Designing a minibinder against defense protein Hdd11

We start with a 91-residue minibinder that lays its beta strands against the loops of our target, defense protein Hdd11 from Tenthredinoidea. Every structure and binding effect here is computed, and none is measured.

Target sequence: MLRFFLLIASIVAAAQGFSAGAPPAVCEDMTPKHHVDPQAGPSPFKISIDKSTISPGDKVEITLEALDHATFKGFLVEGRQGNDIIGSFSVDPNDKEAQTIDCPKGEKNAVTHKNSEEKSKKILTWEAPADFSGIVVFKATFVKDGGTFWVGQTSSNLRVVKH

Starting design: MTKEELKERIIKEFNAELHDEEDDYLGFEIYDEDNPNVQYYVSIKYDDEKEMATHLDIEKTTKEGSVKMAEIKKPQTAEEVIKLIKEVKNQ

This is the structural model for those sequences.
Amino acid sequence: MLRFFLLIASIVAAAQGFSAGAPPAVCEDMTPKHHVDPQAGPSPFKISIDKSTISPGDKVEITLEALDHATFKGFLVEGRQGNDIIGSFSVDPNDKEAQTIDCPKGEKNAVTHKNSEEKSKKILTWEAPADFSGIVVFKATFVKDGGTFWVGQTSSNLRVVKH
Amino acid sequence: MTKEELKERIIKEFNAELHDEEDDYLGFEIYDEDNPNVQYYVSIKYDDEKEMATHLDIEKTTKEGSVKMAEIKKPQTAEEVIKLIKEVKNQ
């Protein structure tokens, strides 16, 4: 009986340490370092954008959303041209669910969770570089729990077009 | 050494930040003392009953990208884990 109480207390203490979000080490492959394979089937989570075409320097809203009463505890979102992580996100410093990180070769070019609380929807703001034109795809990794995650779910294409 | 003891030892010895934890897993962020743009991420699958790490991965991330410094998939004692972290940081 006492041994089970000590294990329960250890589990509670461990949960308090999980607020940090994705580390920069996962920026390129977007895969959690849990040493567990990603889920192969359809994702219960999706990523979408509110516009299909913008000008350089313009903003787009990105929606992360859980389907069918699912929830996710973690996420990582990047705007990409191929393998290049481009643009920047803005997140209110007082936001309790999301924070920016600096993936290699940029600043504030990815957004991750701030805590391990269950989430069903998150709206993010991304800004295209002022000197960029081309096709951007937003990629998201969603974590339901430590062993259950879907890597690199994609948005529709965003066209960034100069006048 | 239990998982909890290893956790406390790594935090103290390397000034590590606990980033992620599961029943059988520890993940740490360690910043290089001489270069604040250098981060080491240490991920450890740990069997508390056997008191052994079963998977150890150390990656170095800079502004230019990430490089895998070590990956060990065979059993390691807690002391072997700590020794490898020291060796990687001294390279």

On the binder's first strand, residues Leu18 through Glu21 run along the target's loop from Gly17 to Pro23. The binder's Asp20, Tyr25, Tyr41, Ser43, His55 and Glu59 gather around a second target stretch, Lys33, His34 and His35. Farther along, the binder's Thr61 rests on the target's Pro24 and Pro104, and its Lys63 forms a backbone hydrogen bond with target Lys105.

1. We begin with D20T. Asp20, on the first strand, lies against the target's Phe18 and His34 and hydrogen bonds to that histidine. Scoring D20T suggests poorer binding, so the starting design remains the running best. The variant cannot be placed reliably, but threonine, uncharged and branched near the backbone, may be a poorer partner for His34.

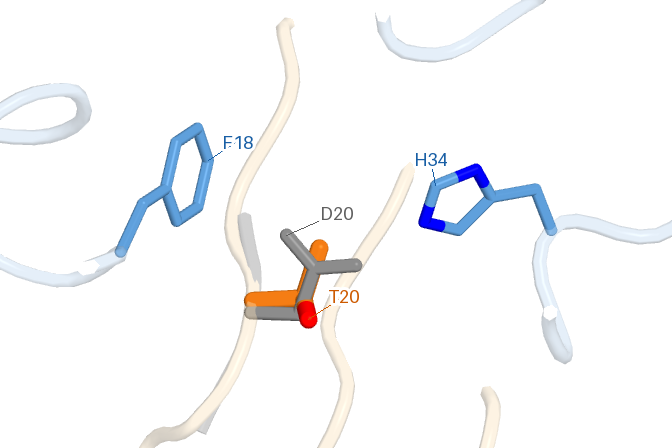
D20T overlaid on the earlier pose near target Phe18 and His34, with the old side chain gray, the new one orange and target residues blue. Dashes in these pictures mark polar contacts in a single prediction; a bond that most other predictions lack is treated as absent in the text.

2. Next come S43Y, G65V and S66L together. Ser43 hydrogen bonds to the target's His35, while Gly65 grazes target Pro104 and Ser66 grazes target Pro24 and Ala25. Predicted binding is far worse than that of the running best. No dependable pose emerges. A tyrosine may be too large for the serine's place, though any of the three changes could be responsible.

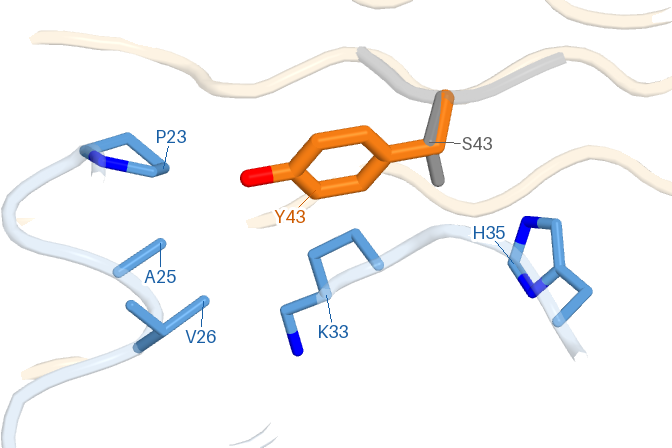
S43Y overlaid on the earlier pose, with target Pro23, Ala25, Lys33 and His35.

3. H19E changes a first-strand histidine that sits against the target's Ala20 and Pro23 and hydrogen bonds to the backbone of its Gly21. With H19E included, the binder is expected to underperform the running best by a wide margin. The new contacts are uncertain, but glutamate has no ring to lay on a proline and cannot donate a side-chain hydrogen bond, and either loss could matter.

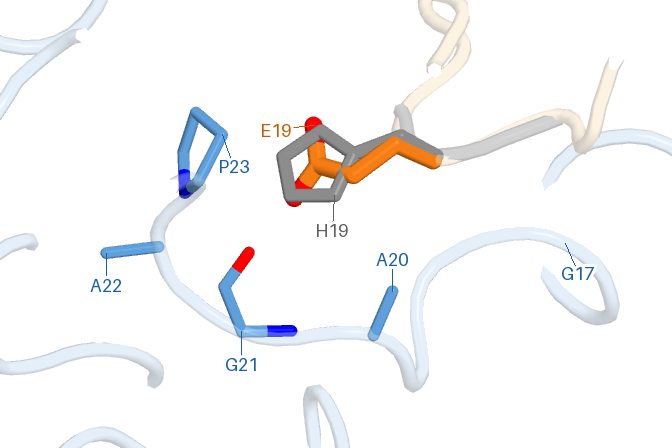
H19E overlaid on the earlier pose, with target Ala20, Gly21 and Pro23.

4. D20L returns us to the aspartate that contacts the target's Phe18 and His34. As a variant of the running best, D20L is predicted to be a much weaker binder, and it finds no clear placement. Leucine might suit a phenylalanine, but its side chain cannot hydrogen bond. Taken with the threonine result, this suggests that the carboxylate's link to His34 is what counts.

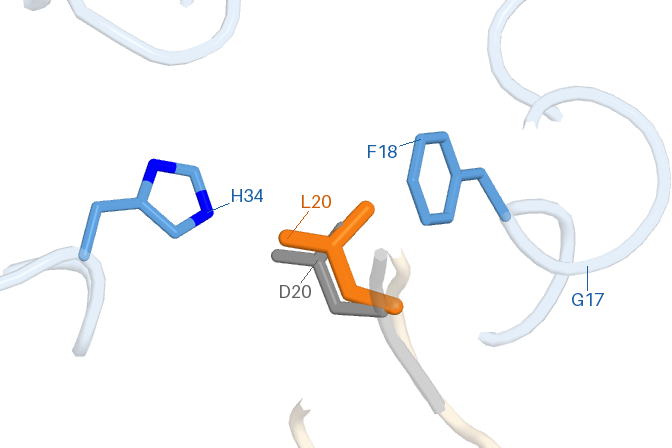
D20L overlaid on the earlier pose, with target Gly17, Phe18 and His34.

5. G65K replaces a loop glycine that only brushes the target's Pro104. The G65K variant is predicted to bind better, and it becomes the running best. The lysine itself still only brushes Pro104. Elsewhere, binder Lys45 gains a hydrogen bond to the backbone of target His34, binder Glu59 meets target Ala25, and binder Gln39 eases off target Pro24. The lysine's own contacts don't explain the gain; perhaps replacing a flexible glycine steadies the loop.

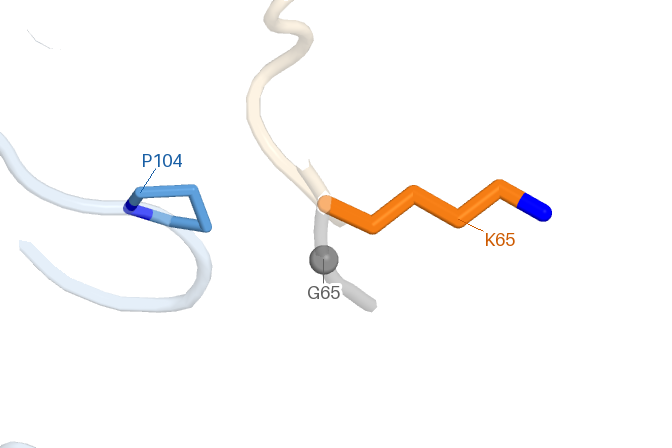
G65K beside target Pro104.

6. Now consider H19F. In the running best, His19 hydrogen bonds to the backbone of target Gly21 and leans on target Pro23. Modelling H19F suggests much poorer binding, with no trustworthy pose. Phenylalanine supplies a ring but no nitrogens, so alongside H19E we can infer that this spot wants histidine's combination of a compact ring and hydrogen bonding.

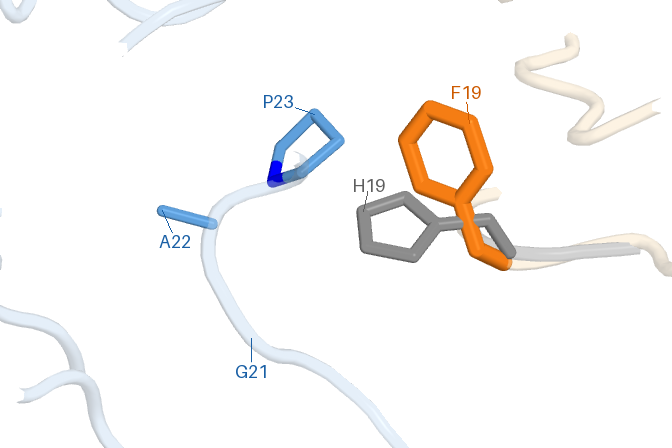
H19F overlaid on the earlier pose, with target Gly21, Ala22 and Pro23.

7. Y25F alters the second strand, where Tyr25 lies against the target's Lys33 and His34 and hydrogen bonds to the Lys33 backbone. Computed binding after Y25F is far worse than that of the running best, and the complex is too uncertain to read. Only the hydroxyl is gone, so a bulky ring here may be a liability when it cannot bond to the backbone it faces.

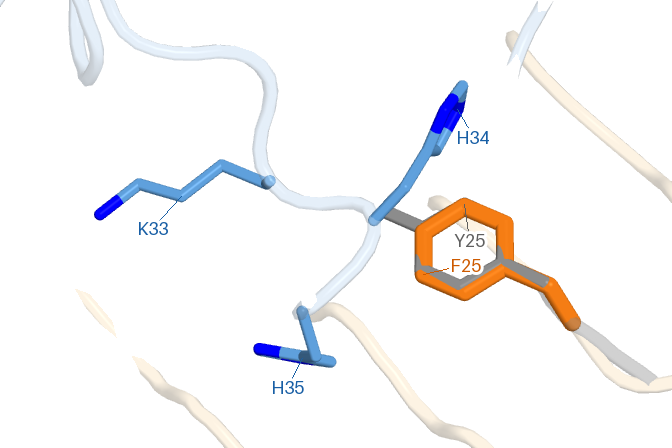
Y25F overlaid on the earlier pose, with target Lys33, His34 and His35.

8. This design combines H19Q, D57F and E59V. His19 contacts the target's Gly21 and Pro23. On the fourth strand, Asp57 and Glu59 both form salt bridges with the target's Lys33, and they touch its His35 and Ala25 respectively. With these changes, the binder is expected to fall far short of the running best. We get no reliable pose. Stripping both acids from the lysine is a plausible cause, but we cannot separate it from losing His19.

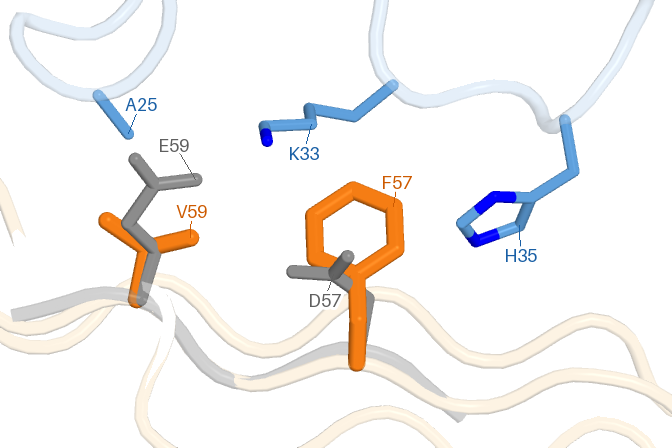
D57F and E59V overlaid on the earlier pose, with target Ala25, Lys33 and His35.

9. D57N changes just one of those acids, the aspartate that pairs with target Lys33 and rests on target His35. This variant is modelled as a much weaker binder, with no settled position on the target. Asparagine is nearly the same size as aspartate, so the missing negative charge is the likely reason.

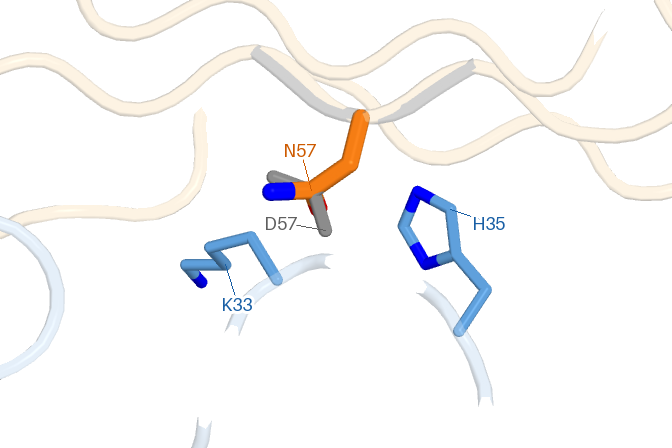
D57N overlaid on the earlier pose, with target Lys33 and His35.

10. E22D, T62D and E64L all lie at the rim. Glu22 lightly touches the target's His34 and Gly146, Thr62 its Pro104, and Glu64 its Pro104 and Lys105. The variant is predicted to bind far worse, and no convincing pose appears. Such faint contacts don't explain so large a loss, and no single change can take the blame.

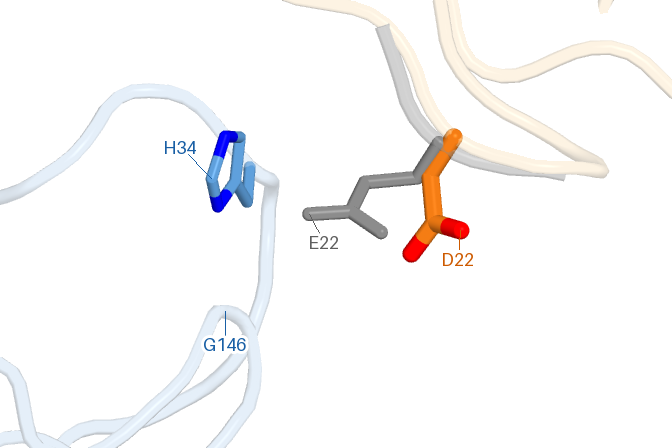
E22D overlaid on the earlier pose, with target His34 and Gly146.

11. Here we have Y25I, D34N and E59D. Tyr25 contacts the target's Lys33 and His34, bonding to the Lys33 backbone. The binder's Asp34 has no steady target contact, and its Glu59 meets target Ala25 and Lys33. The calculation suggests much better binding, and all three changes enter the running best. Ile25 rests on target His34, Asp59 keeps both the Ala25 contact and the Lys33 salt bridge, and Asn34 still has no steady partner. Binder Ser43 now bonds to the Lys33 backbone, binder Lys45 loses its bond to the His34 backbone, and binder Lys68 comes near the like-charged Lys33. Smaller side chains may let the target loop settle against the sheet, with serine taking over tyrosine's bond, but the credit belongs to the set.

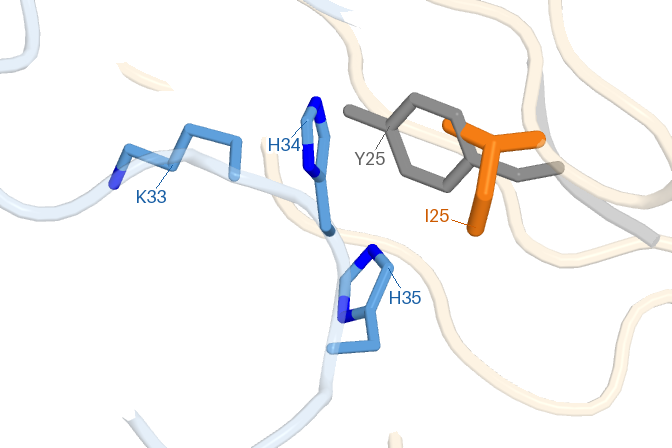
Y25I beside target Lys33, His34 and His35.

12. Now take Q39F, E64A and K68D. Gln39 skims the target's Pro23 and Pro24, Glu64 skims its Pro104 and Lys105, and Lys68 sits near its Lys33. Predicted binding is far worse than that of the running best, with no clear pose. We might expect an acid at position 68 to relieve repulsion, so the contacts offer no simple explanation, and its own effect stays hidden among the three changes.

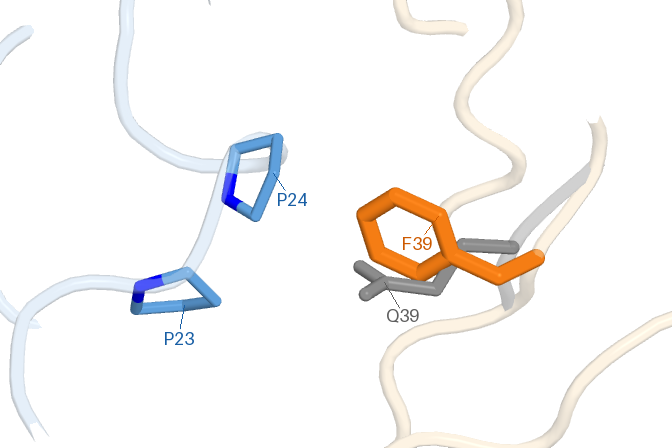
Q39F overlaid on the earlier pose, with target Pro23 and Pro24.

13. E22G, Y41L and E64W come together. Tyr41, on the third strand, lies against target Pro23 and Lys33. Glu22 just reaches target His34 and Gly146, and Glu64 target Pro104 and Lys105. Carrying these changes, the binder is expected to trail the running best badly, and its placement is uncertain. Losing tyrosine's broad ring may be costly, although a glycine in a strand or a bulky tryptophan at the rim could also hurt.

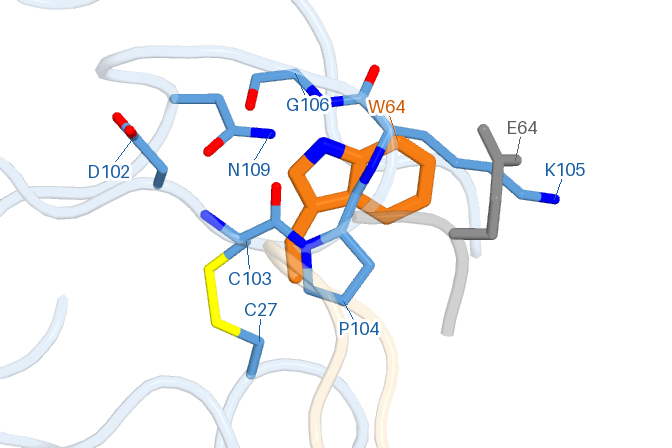
E64W overlaid on the earlier pose, with target residues including Cys103, Pro104 and Lys105.

14. This design carries I25K, Q39F and T61F. Ile25 rests on target His34, Gln39 grazes target Pro23 and Pro24, and Thr61 sits against target Pro24 and Pro104. It is computed to be a much weaker binder than the running best, and gives no dependable pose. The rings might crowd the prolines, or the new lysine might repel target Lys33. Q39F has now appeared in two losing designs, but never alone.

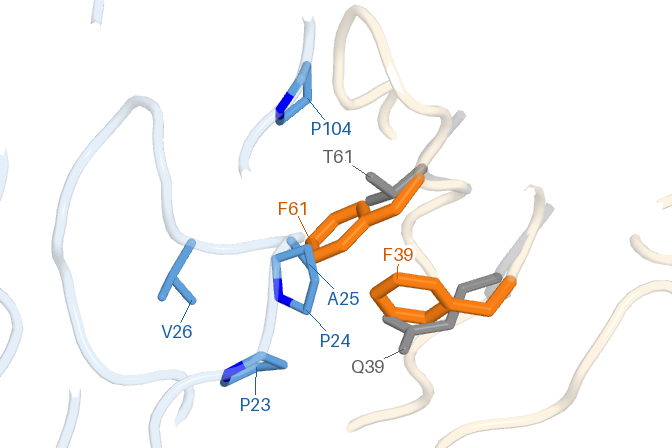
T61F and Q39F overlaid on the earlier pose, with target Pro23, Pro24, Ala25 and Pro104.

15. S66I changes a fifth-strand serine that makes only glancing contact with the target's Pro24, Ala25 and Pro104. The S66I variant is predicted to bind far better, and it becomes the running best. Ile66 nestles against target Ala25, Glu28 and Pro104, while binder Glu21 gains a backbone hydrogen bond with target Phe18. Isoleucine suits a strand, and it probably covers a largely nonpolar patch that serine leaves open. Leucine here came with two other changes in design 2, so that loss says little about this position.

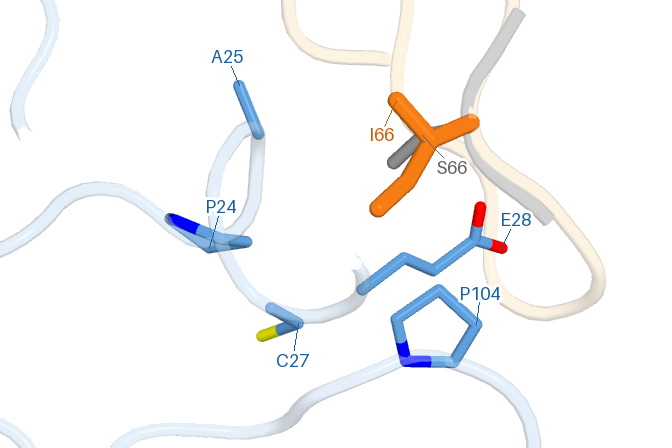
S66I beside target Pro24, Ala25, Glu28 and Pro104.

The overall best design carries Y25I, D34N, E59D, G65K and S66I. Its interface is modelled with confidence, and it is predicted to bind far better than the start.

Final design: MTKEELKERIIKEFNAELHDEEDDILGFEIYDENNPNVQYYVSIKYDDEKEMATHLDIDKTTKEKIVKMAEIKKPQTAEEVIKLIKEVKNQ

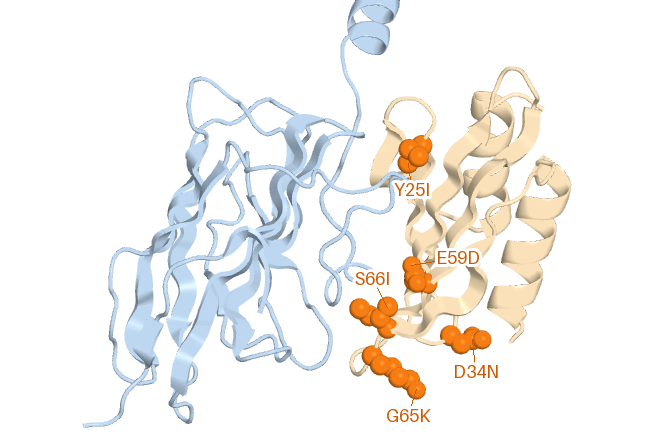
The whole final complex, with the target pale blue, the binder pale orange and the side chains that differ from the start as orange spheres.

So what does this target want from a binder? On the first strand, the predictions favor histidine at 19, against the target's Ala20, Gly21 and Pro23, and aspartate at 20, bonded to its His34. Around the target's Lys33 and His35, they favor acids at 57 and 59, although only Asp59 retains its salt bridge in the final model. A small polar Ser43 and an aromatic Tyr41 also look worth keeping, though neither was changed alone.

The predictions also favor isoleucine at 66, against the target's Ala25 and Pro104, and lysine over glycine at 65. At 25, tyrosine does much better than phenylalanine, and isoleucine does well in company with D34N and E59D. They argue against replacing His19 or Asp20 and against neutralizing Asp57. More tentatively, since the evidence comes from combined changes, they discourage large aromatic side chains at binder positions 39, 43 and 61.